# Shaping a nanobody to the helices of an insect protein

How does a binder grip a surface where greasy side chains lie among charged and polar ones? It must cover the hydrocarbon closely while leaving each nearby polar group a partner or access to water. That is the problem posed by a largely helical site on ejaculatory bulb-specific protein 3-like isoform X1, from Belonocnema kinseyi. Every structure and outcome here is computed, and none is measured.

The target sequence: MNCKLIFGFLTILATLDIFATQDVTKMLQNRTLVQRQINCALDRVPCDALGNQIKGLIMETIANSCRRCSQKHVKMSKQVIEFMQDNYPKEFREIIQHTINKLNQQG

The starting nanobody: EVQLVESGGGLVQPGGSLRLSCAASGGISIFSIMGWFRQAPGKEREFVAAILVGFGIGAYADSVKGRFTISADNSKNTAYLQMNSLKPEDTAVYYCAKRRGINRFDWGQGTLVTVSS

Numbering runs sequentially along each chain, without an antibody scheme. Replacements are always in the binder, whose binding loops are CDR1, CDR2 and CDR3. Each mutant is made from, and compared with, the current lead, initially the starting nanobody.

## Ile57→Phe and Ala59→Gln

Do these replacements compromise binding? Yes, severely, the prediction says.

In CDR2, Ile57 rests against the target's Phe92, Arg93, Ile96 and Gln97, and Ala59 against its Ile100. The mutant has no reliable pose to inspect. Both new side chains are larger, so crowding is plausible, but neither can be singled out.

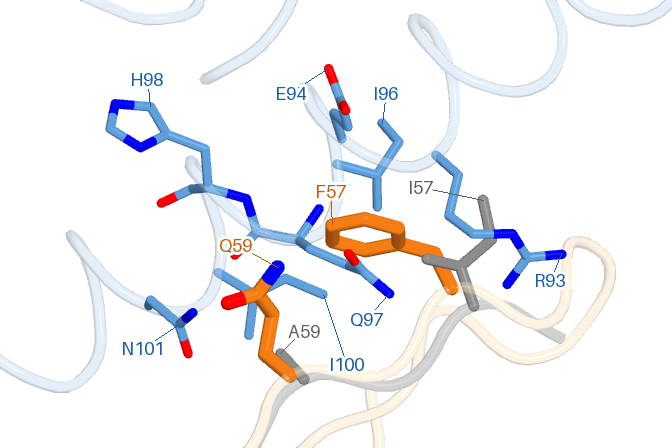
Ile57→Phe and Ala59→Gln, overlaid on the earlier design's pose near target Arg93, Ile96, Gln97 and Ile100, with old side chains gray, new ones orange and target residues blue. Here and below, any dashes link polar atoms that lie close in one sampled model; only those that persist from model to model count as bonds in the text.

## Phe31→Tyr and Arg99→Gly

After these replacements, how well does the nanobody bind? Far less well, by prediction.

Phe31 in CDR1 lies against the target's Thr61, Ser65 and Cys66. Arg99 in CDR3 leans on its Ala63 and Leu103 and hydrogen-bonds to its Asn104. Again no trustworthy pose emerges. Glycine can supply none of arginine's side-chain contacts, which makes it the likelier cause.

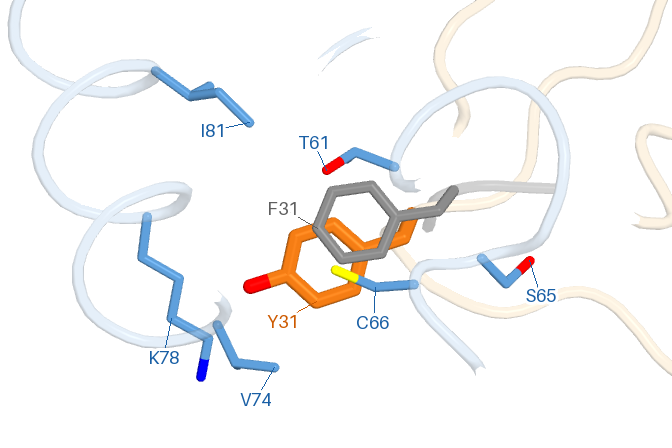
Phe31→Tyr near target Thr61, Ser65 and Cys66.

## Ser29→Pro, Leu52→Asn, Gly101→Arg and Ile102→Val

Does this set improve binding, or is it a liability? It is a large predicted liability.

Ser29 in CDR1 only grazes the target's Ser65, and Leu52 in CDR2 covers its Ile96. In CDR3, Gly101 makes a backbone-to-backbone hydrogen bond with target Ala63, while Ile102 meets target Leu103. With four changes and no dependable pose, the cause stays open.

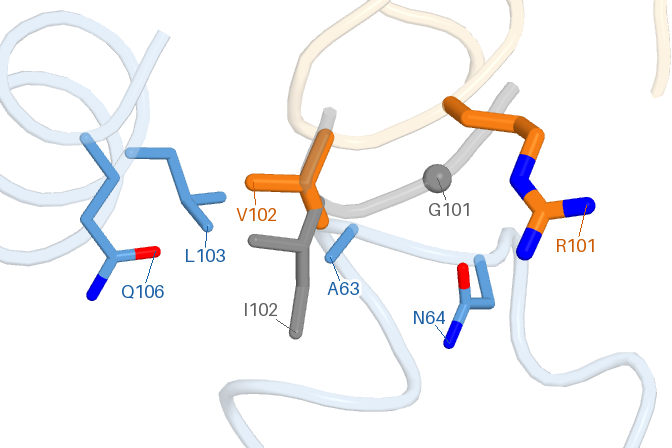
Ile102→Val and Gly101→Arg near target Ala63, Asn64 and Leu103.

## Gly56→Leu and Phe105→Lys

Would this pair be a gain or a loss for binding? A predicted gain.

Position 56 in CDR2 brushes the target's Arg93 both before and after. In CDR3, Phe105 hardly reaches target Asn104, whereas Lys105 hydrogen-bonds to the backbone of target Gly107. The binder's Ile102 also picks up target Met59. Lysine's flexible, amine-tipped chain seems suited to this polar edge, although its effect is not isolated. This mutant becomes the current lead.

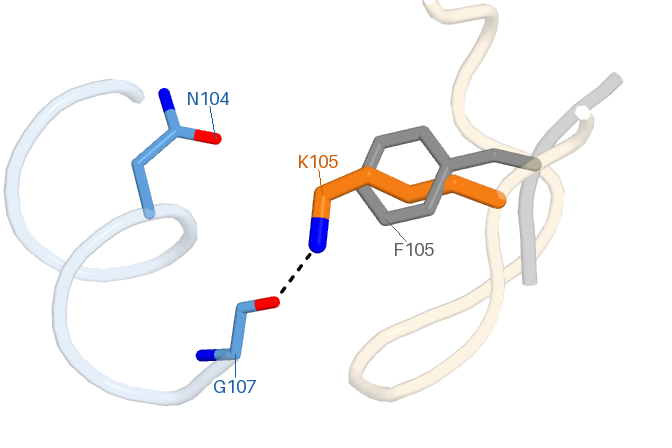
Phe105→Lys near target Asn104 and Gly107.

## Ile102→Tyr

Does this mutant at least match the current lead? Yes, and it is predicted to surpass it.

Isoleucine in this CDR3 position touches the target's Met59 and Leu103. Tyrosine gives up Leu103 but spreads over Met59, Glu60, Ala63 and Asn64, and hydrogen-bonds to Glu60. A broad ring with a hydroxyl can serve both the greasy and the polar parts of this patch. That apparently outweighs some packing lost by the binder's Phe31 and Leu52. Tyr102 is carried forward.

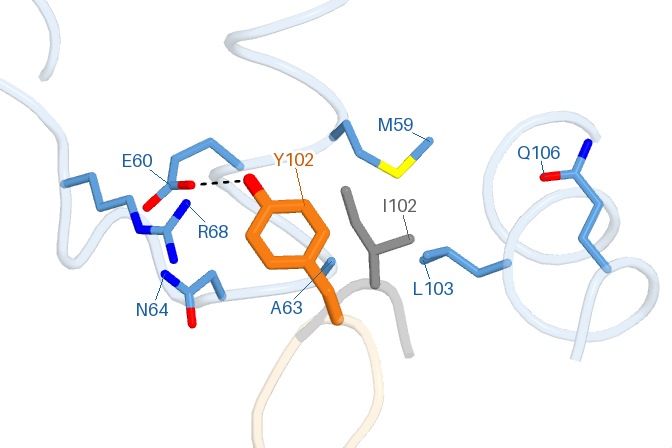
Ile102→Tyr near target Met59, Glu60, Ala63 and Asn64.

## Ile33→Leu and Leu52→Ala

Does this pair favor binding or disfavor it? Neither, the model suggests.

Position 33 in CDR1 switches from the target's Ile62 to its Ile100. Shrinking position 52 leaves only glancing contacts, but the binder's Phe55 now covers target Ile96 while leaving Gln85. Binder Phe31 trades packing on target Thr61 and Ile81 for a backbone hydrogen bond to Ser65. The exchanges seem to cancel, and the current lead stands.

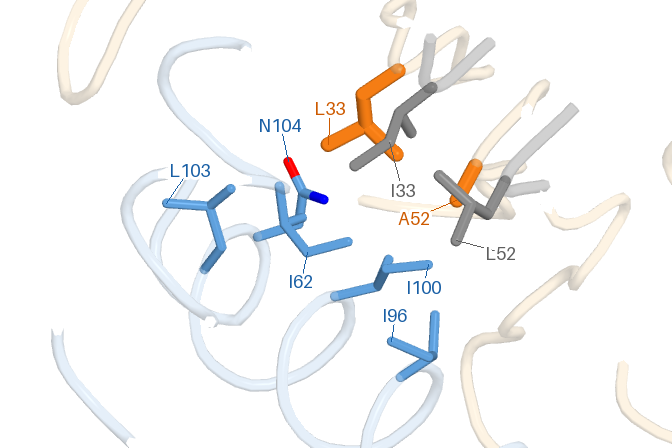
Ile33→Leu and Leu52→Ala near target Ile62, Ile96 and Ile100.

## Ile30→Arg, Ile33→Leu, Leu52→Ala and Gly54→Gln

Do these replacements compromise binding? No, they are a predicted improvement.

Leu33 and Ala52 bring the same rearrangement as before, so the difference points to the other two, alone or in combination with them. Yet position 30 in CDR1 has no lasting target contact as either residue. Gln54 in CDR2 only skims the target's Thr61 and Ile81, where glycine made no steady contact. The contacts do not explain the gain. All four replacements enter the current lead.

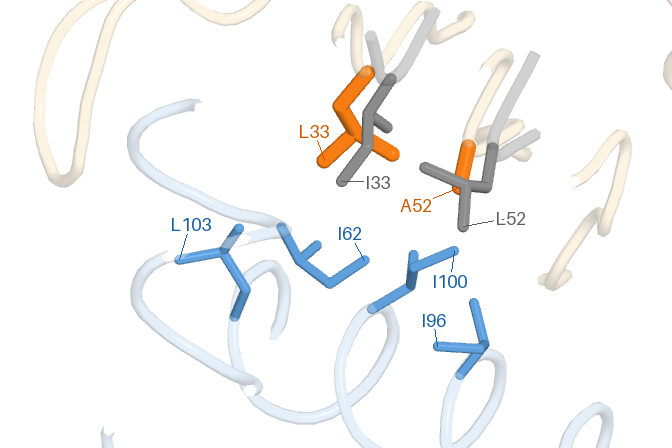
Ile33→Leu and Leu52→Ala near target Ile62, Ile96, Ile100 and Leu103.

## Gln54→Trp and Arg99→Asp

With this pair, how well does the nanobody bind? Less well than the current lead, by prediction.

Trp54 settles onto the target's Thr61 and Ile81. But Arg99, which by now also bonds to the backbone of target Gly107, gives way to an aspartate that just grazes Ala63. Binder Tyr102 loses some packing too. Aspartate is short and cannot donate arginine's hydrogen bonds, which probably costs more than tryptophan adds.

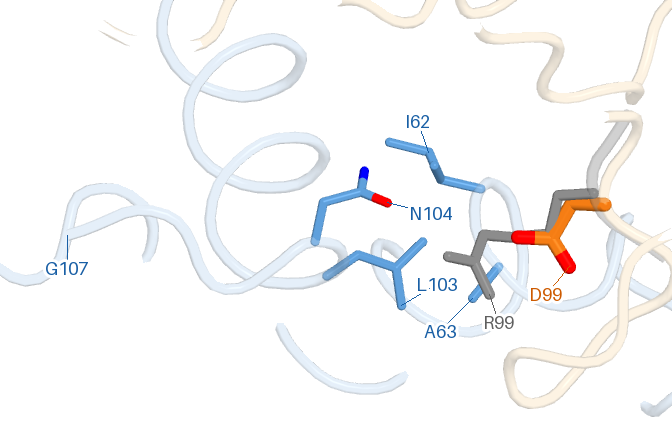
Arg99→Asp near target Ala63, Leu103, Asn104 and Gly107.

## Phe31→Tyr

Is this replacement, on its own, a help or a liability? Neither; it is predicted to be neutral.

Tyr31 keeps the backbone hydrogen bond to the target's Ser65 and adds packing against it. Such a bond needs no particular ring. This tolerance casts further suspicion on Arg99→Gly in the earlier pair, though the background differs. The current lead keeps Phe31.

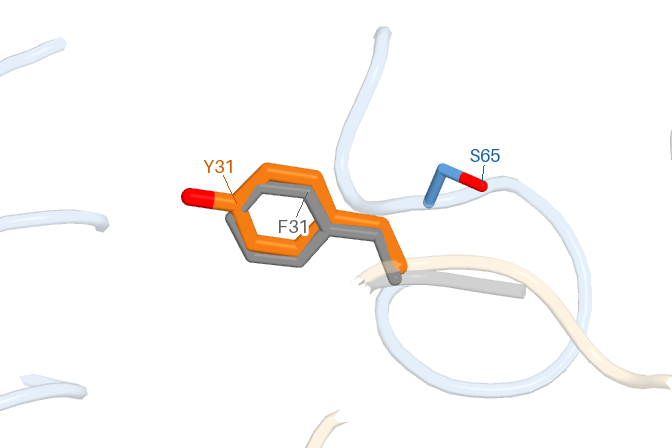
Phe31→Tyr beside target Ser65.

## Phe55→Trp

Would this be a gain or a loss? Neither one, as modelled.

Both rings at this CDR2 position cover the target's Ile81, Phe92 and Ile96, and binder Phe31 loses its bond to target Ser65. The hydrophobic patch appears to accept a larger ring without rewarding it, so Phe55 stays.

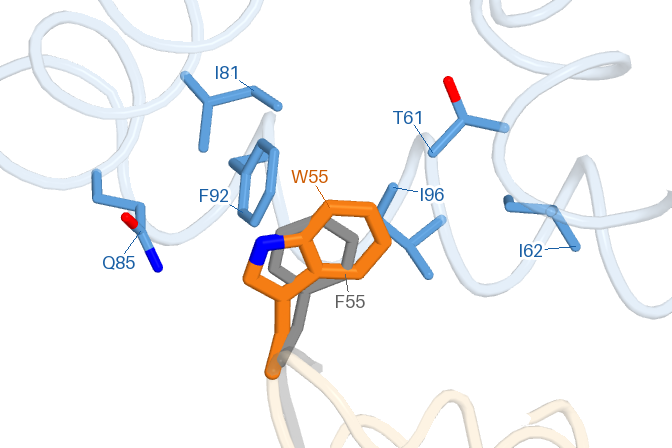
Phe55→Trp near target Ile81, Phe92 and Ile96.

## Ala50→Thr, Phe55→Gln, Gly101→Val and Lys105→His

Does this mutant hold its own against the current lead? No, it is predicted to fall far short.

Thr50 in CDR2 firms up a faint contact with the target's Ile100, and binder Phe31 gains packing. However, Gln55 retains only a trace of contact with target Phe92. Val101 touches target Asn64 but loses the bond to Ala63, and His105 lets go of Gly107. Uncovering the greasy patch and losing hydrogen bonds could both contribute.

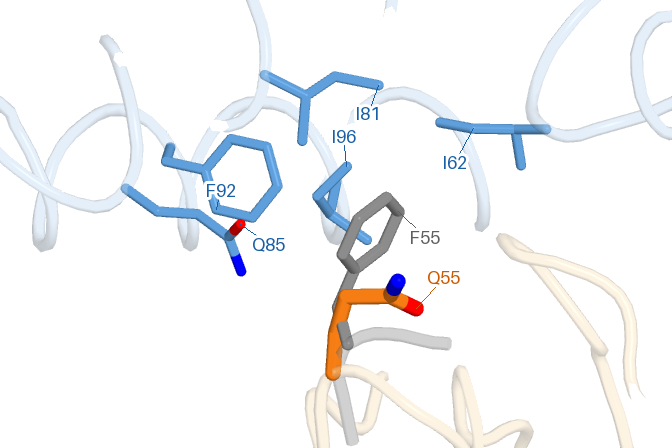
Phe55→Gln near target Ile81, Phe92 and Ile96.

## Arg99→Ile and Gly101→Lys

Does this pair favor binding or disfavor it? The prediction is that it disfavors it.

Ile99 keeps only the contact with the target's Leu103. Lys101 forms a salt bridge with target Glu60, but the backbone bond to Ala63 disappears. So do the bonds from binder Arg100 to target Arg67 and from binder Tyr102 to target Glu60. One new charge pair seems a poor exchange for this network.

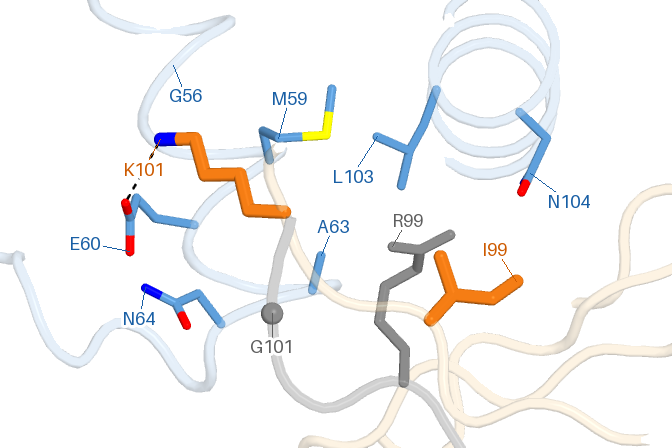
Arg99→Ile and Gly101→Lys near target Glu60, Ala63, Leu103 and Asn104.

## Ala50→Val and Tyr102→Thr

Do these replacements compromise binding? Yes, the predicted loss is large.

Val50 sits more firmly on the target's Ile100. Thr102, though, scarcely reaches target Ala63 and Leu103, giving up tyrosine's broad footprint and its bond to Glu60. Binder Arg99 and Arg100 each lose a hydrogen bond too, suggesting that the ring helps seat the whole loop.

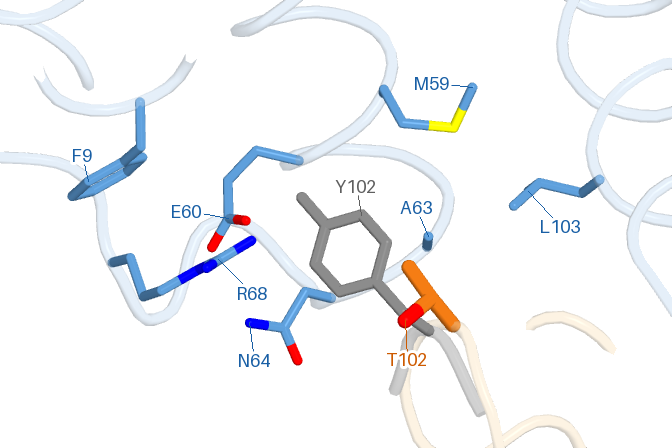
Tyr102→Thr near target Met59, Glu60, Ala63 and Asn64.

## Ala52→Phe and Phe55→Tyr

After this pair, how well does the nanobody bind? About as well as before, by prediction.

Phe52 turns glancing contacts into packing on the target's Thr61 and Ile62, and Tyr55 covers the same patch as phenylalanine. Binder Arg100 now lies close to the like charge of target Arg67, which may offset the added packing. The current lead is unchanged.

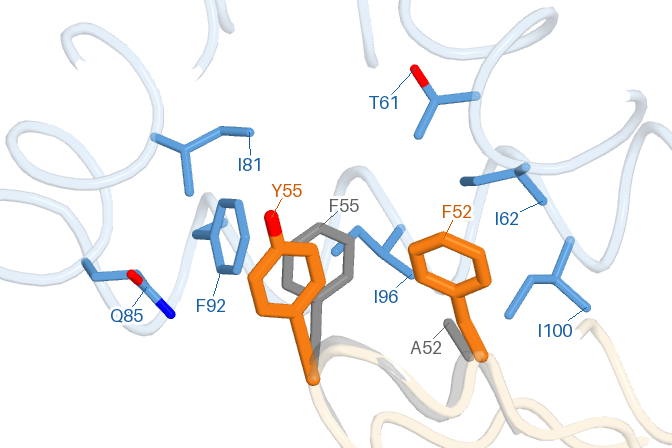
Phe55→Tyr and Ala52→Phe near target Thr61, Ile62, Ile81, Phe92 and Ile96.

## Ile57→Val and Gly101→Pro

Is this pair a help or a liability? A large liability, as computed.

Valine, one carbon shorter, no longer reaches the target's Phe92. Pro101 touches target Arg67 but loses the bond to Ala63, and binder residues 99, 100 and 102 each lose a hydrogen bond. Proline lacks a backbone NH and restricts the chain, so it may distort CDR3, though valine may share the blame.

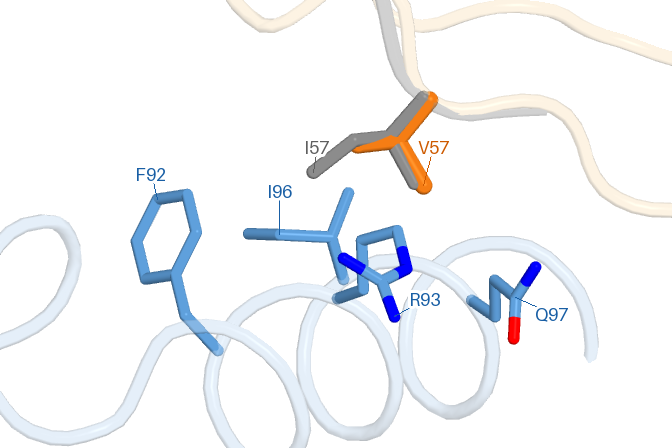
Ile57→Val near target Phe92, Arg93, Ile96 and Gln97.

## Gln54→Glu, Ile57→Val, Tyr102→Ala and Lys105→Leu

Would this set be a gain or a loss? A large predicted loss.

Glu54 and Leu105 make no lasting contact, Val57 slips off the target's Phe92 and Arg93, and Ala102 only brushes its Ala63 and Leu103. Binder Phe55 gains some packing, but CDR3 loses its bonds to target Glu60 and Arg67. The damage cannot be assigned to one replacement.

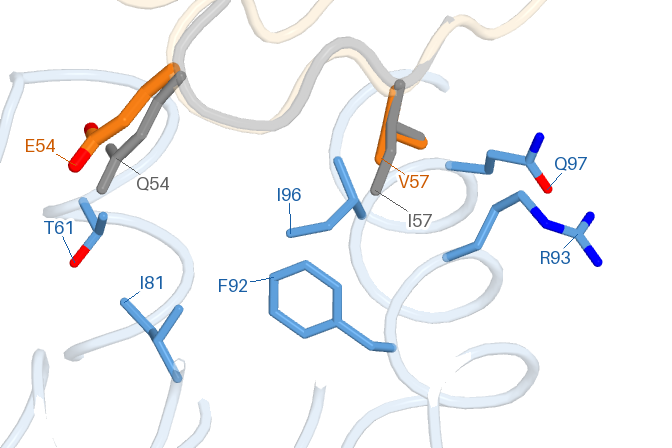
Ile57→Val and Gln54→Glu near target Thr61, Ile81, Phe92 and Arg93.

## What this target wants from a binder

The best design carries Ile30→Arg, Ile33→Leu, Leu52→Ala, Gly54→Gln, Gly56→Leu, Ile102→Tyr and Phe105→Lys. It is predicted to bind far better than the start, with a confidently modelled interface.

Its sequence: EVQLVESGGGLVQPGGSLRLSCAASGGISRFSLMGWFRQAPGKEREFVAAIAVQFLIGAYADSVKGRFTISADNSKNTAYLQMNSLKPEDTAVYYCAKRRGYNRKDWGQGTLVTVSS

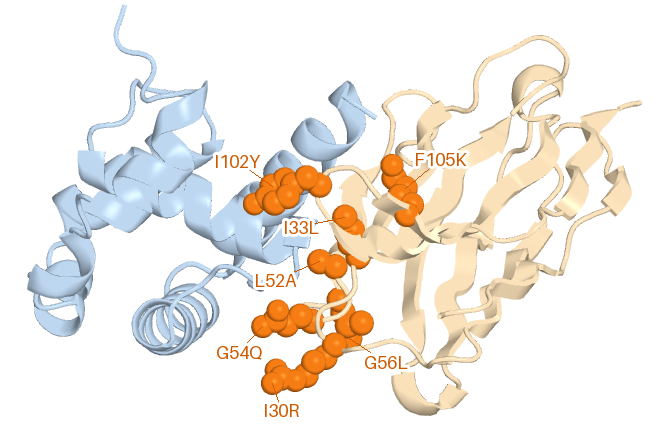
The whole final complex, with the target pale blue, the binder pale orange and side chains that differ from the start as orange spheres.

The predictions favor hydrophobic cover from CDR2: an aromatic ring at binder position 55 over the target's Ile81, Phe92 and Ile96, with isoleucine at 57 beside it. Binder Leu33 and Ala59 cover target Ile100, and framework Phe47 meets target Asn104. Positions 31 and 52 appear more forgiving.

In CDR3, they favor side chains that combine reach with hydrogen bonding. Tyr102, the only gain traced to a single replacement, pairs with target Glu60. Arg99 reaches target Asn104 and Gly107, and Lys105 also bonds to Gly107. Glycine at 101 goes with an intact backbone bond to target Ala63.

The predictions argue against a small residue at 102, glutamine at 55, and replacing Ile57, Arg99 or Gly101, although each of these was tested only alongside other changes. Above all, they discourage adding a contact at the expense of CDR3's hydrogen bonds.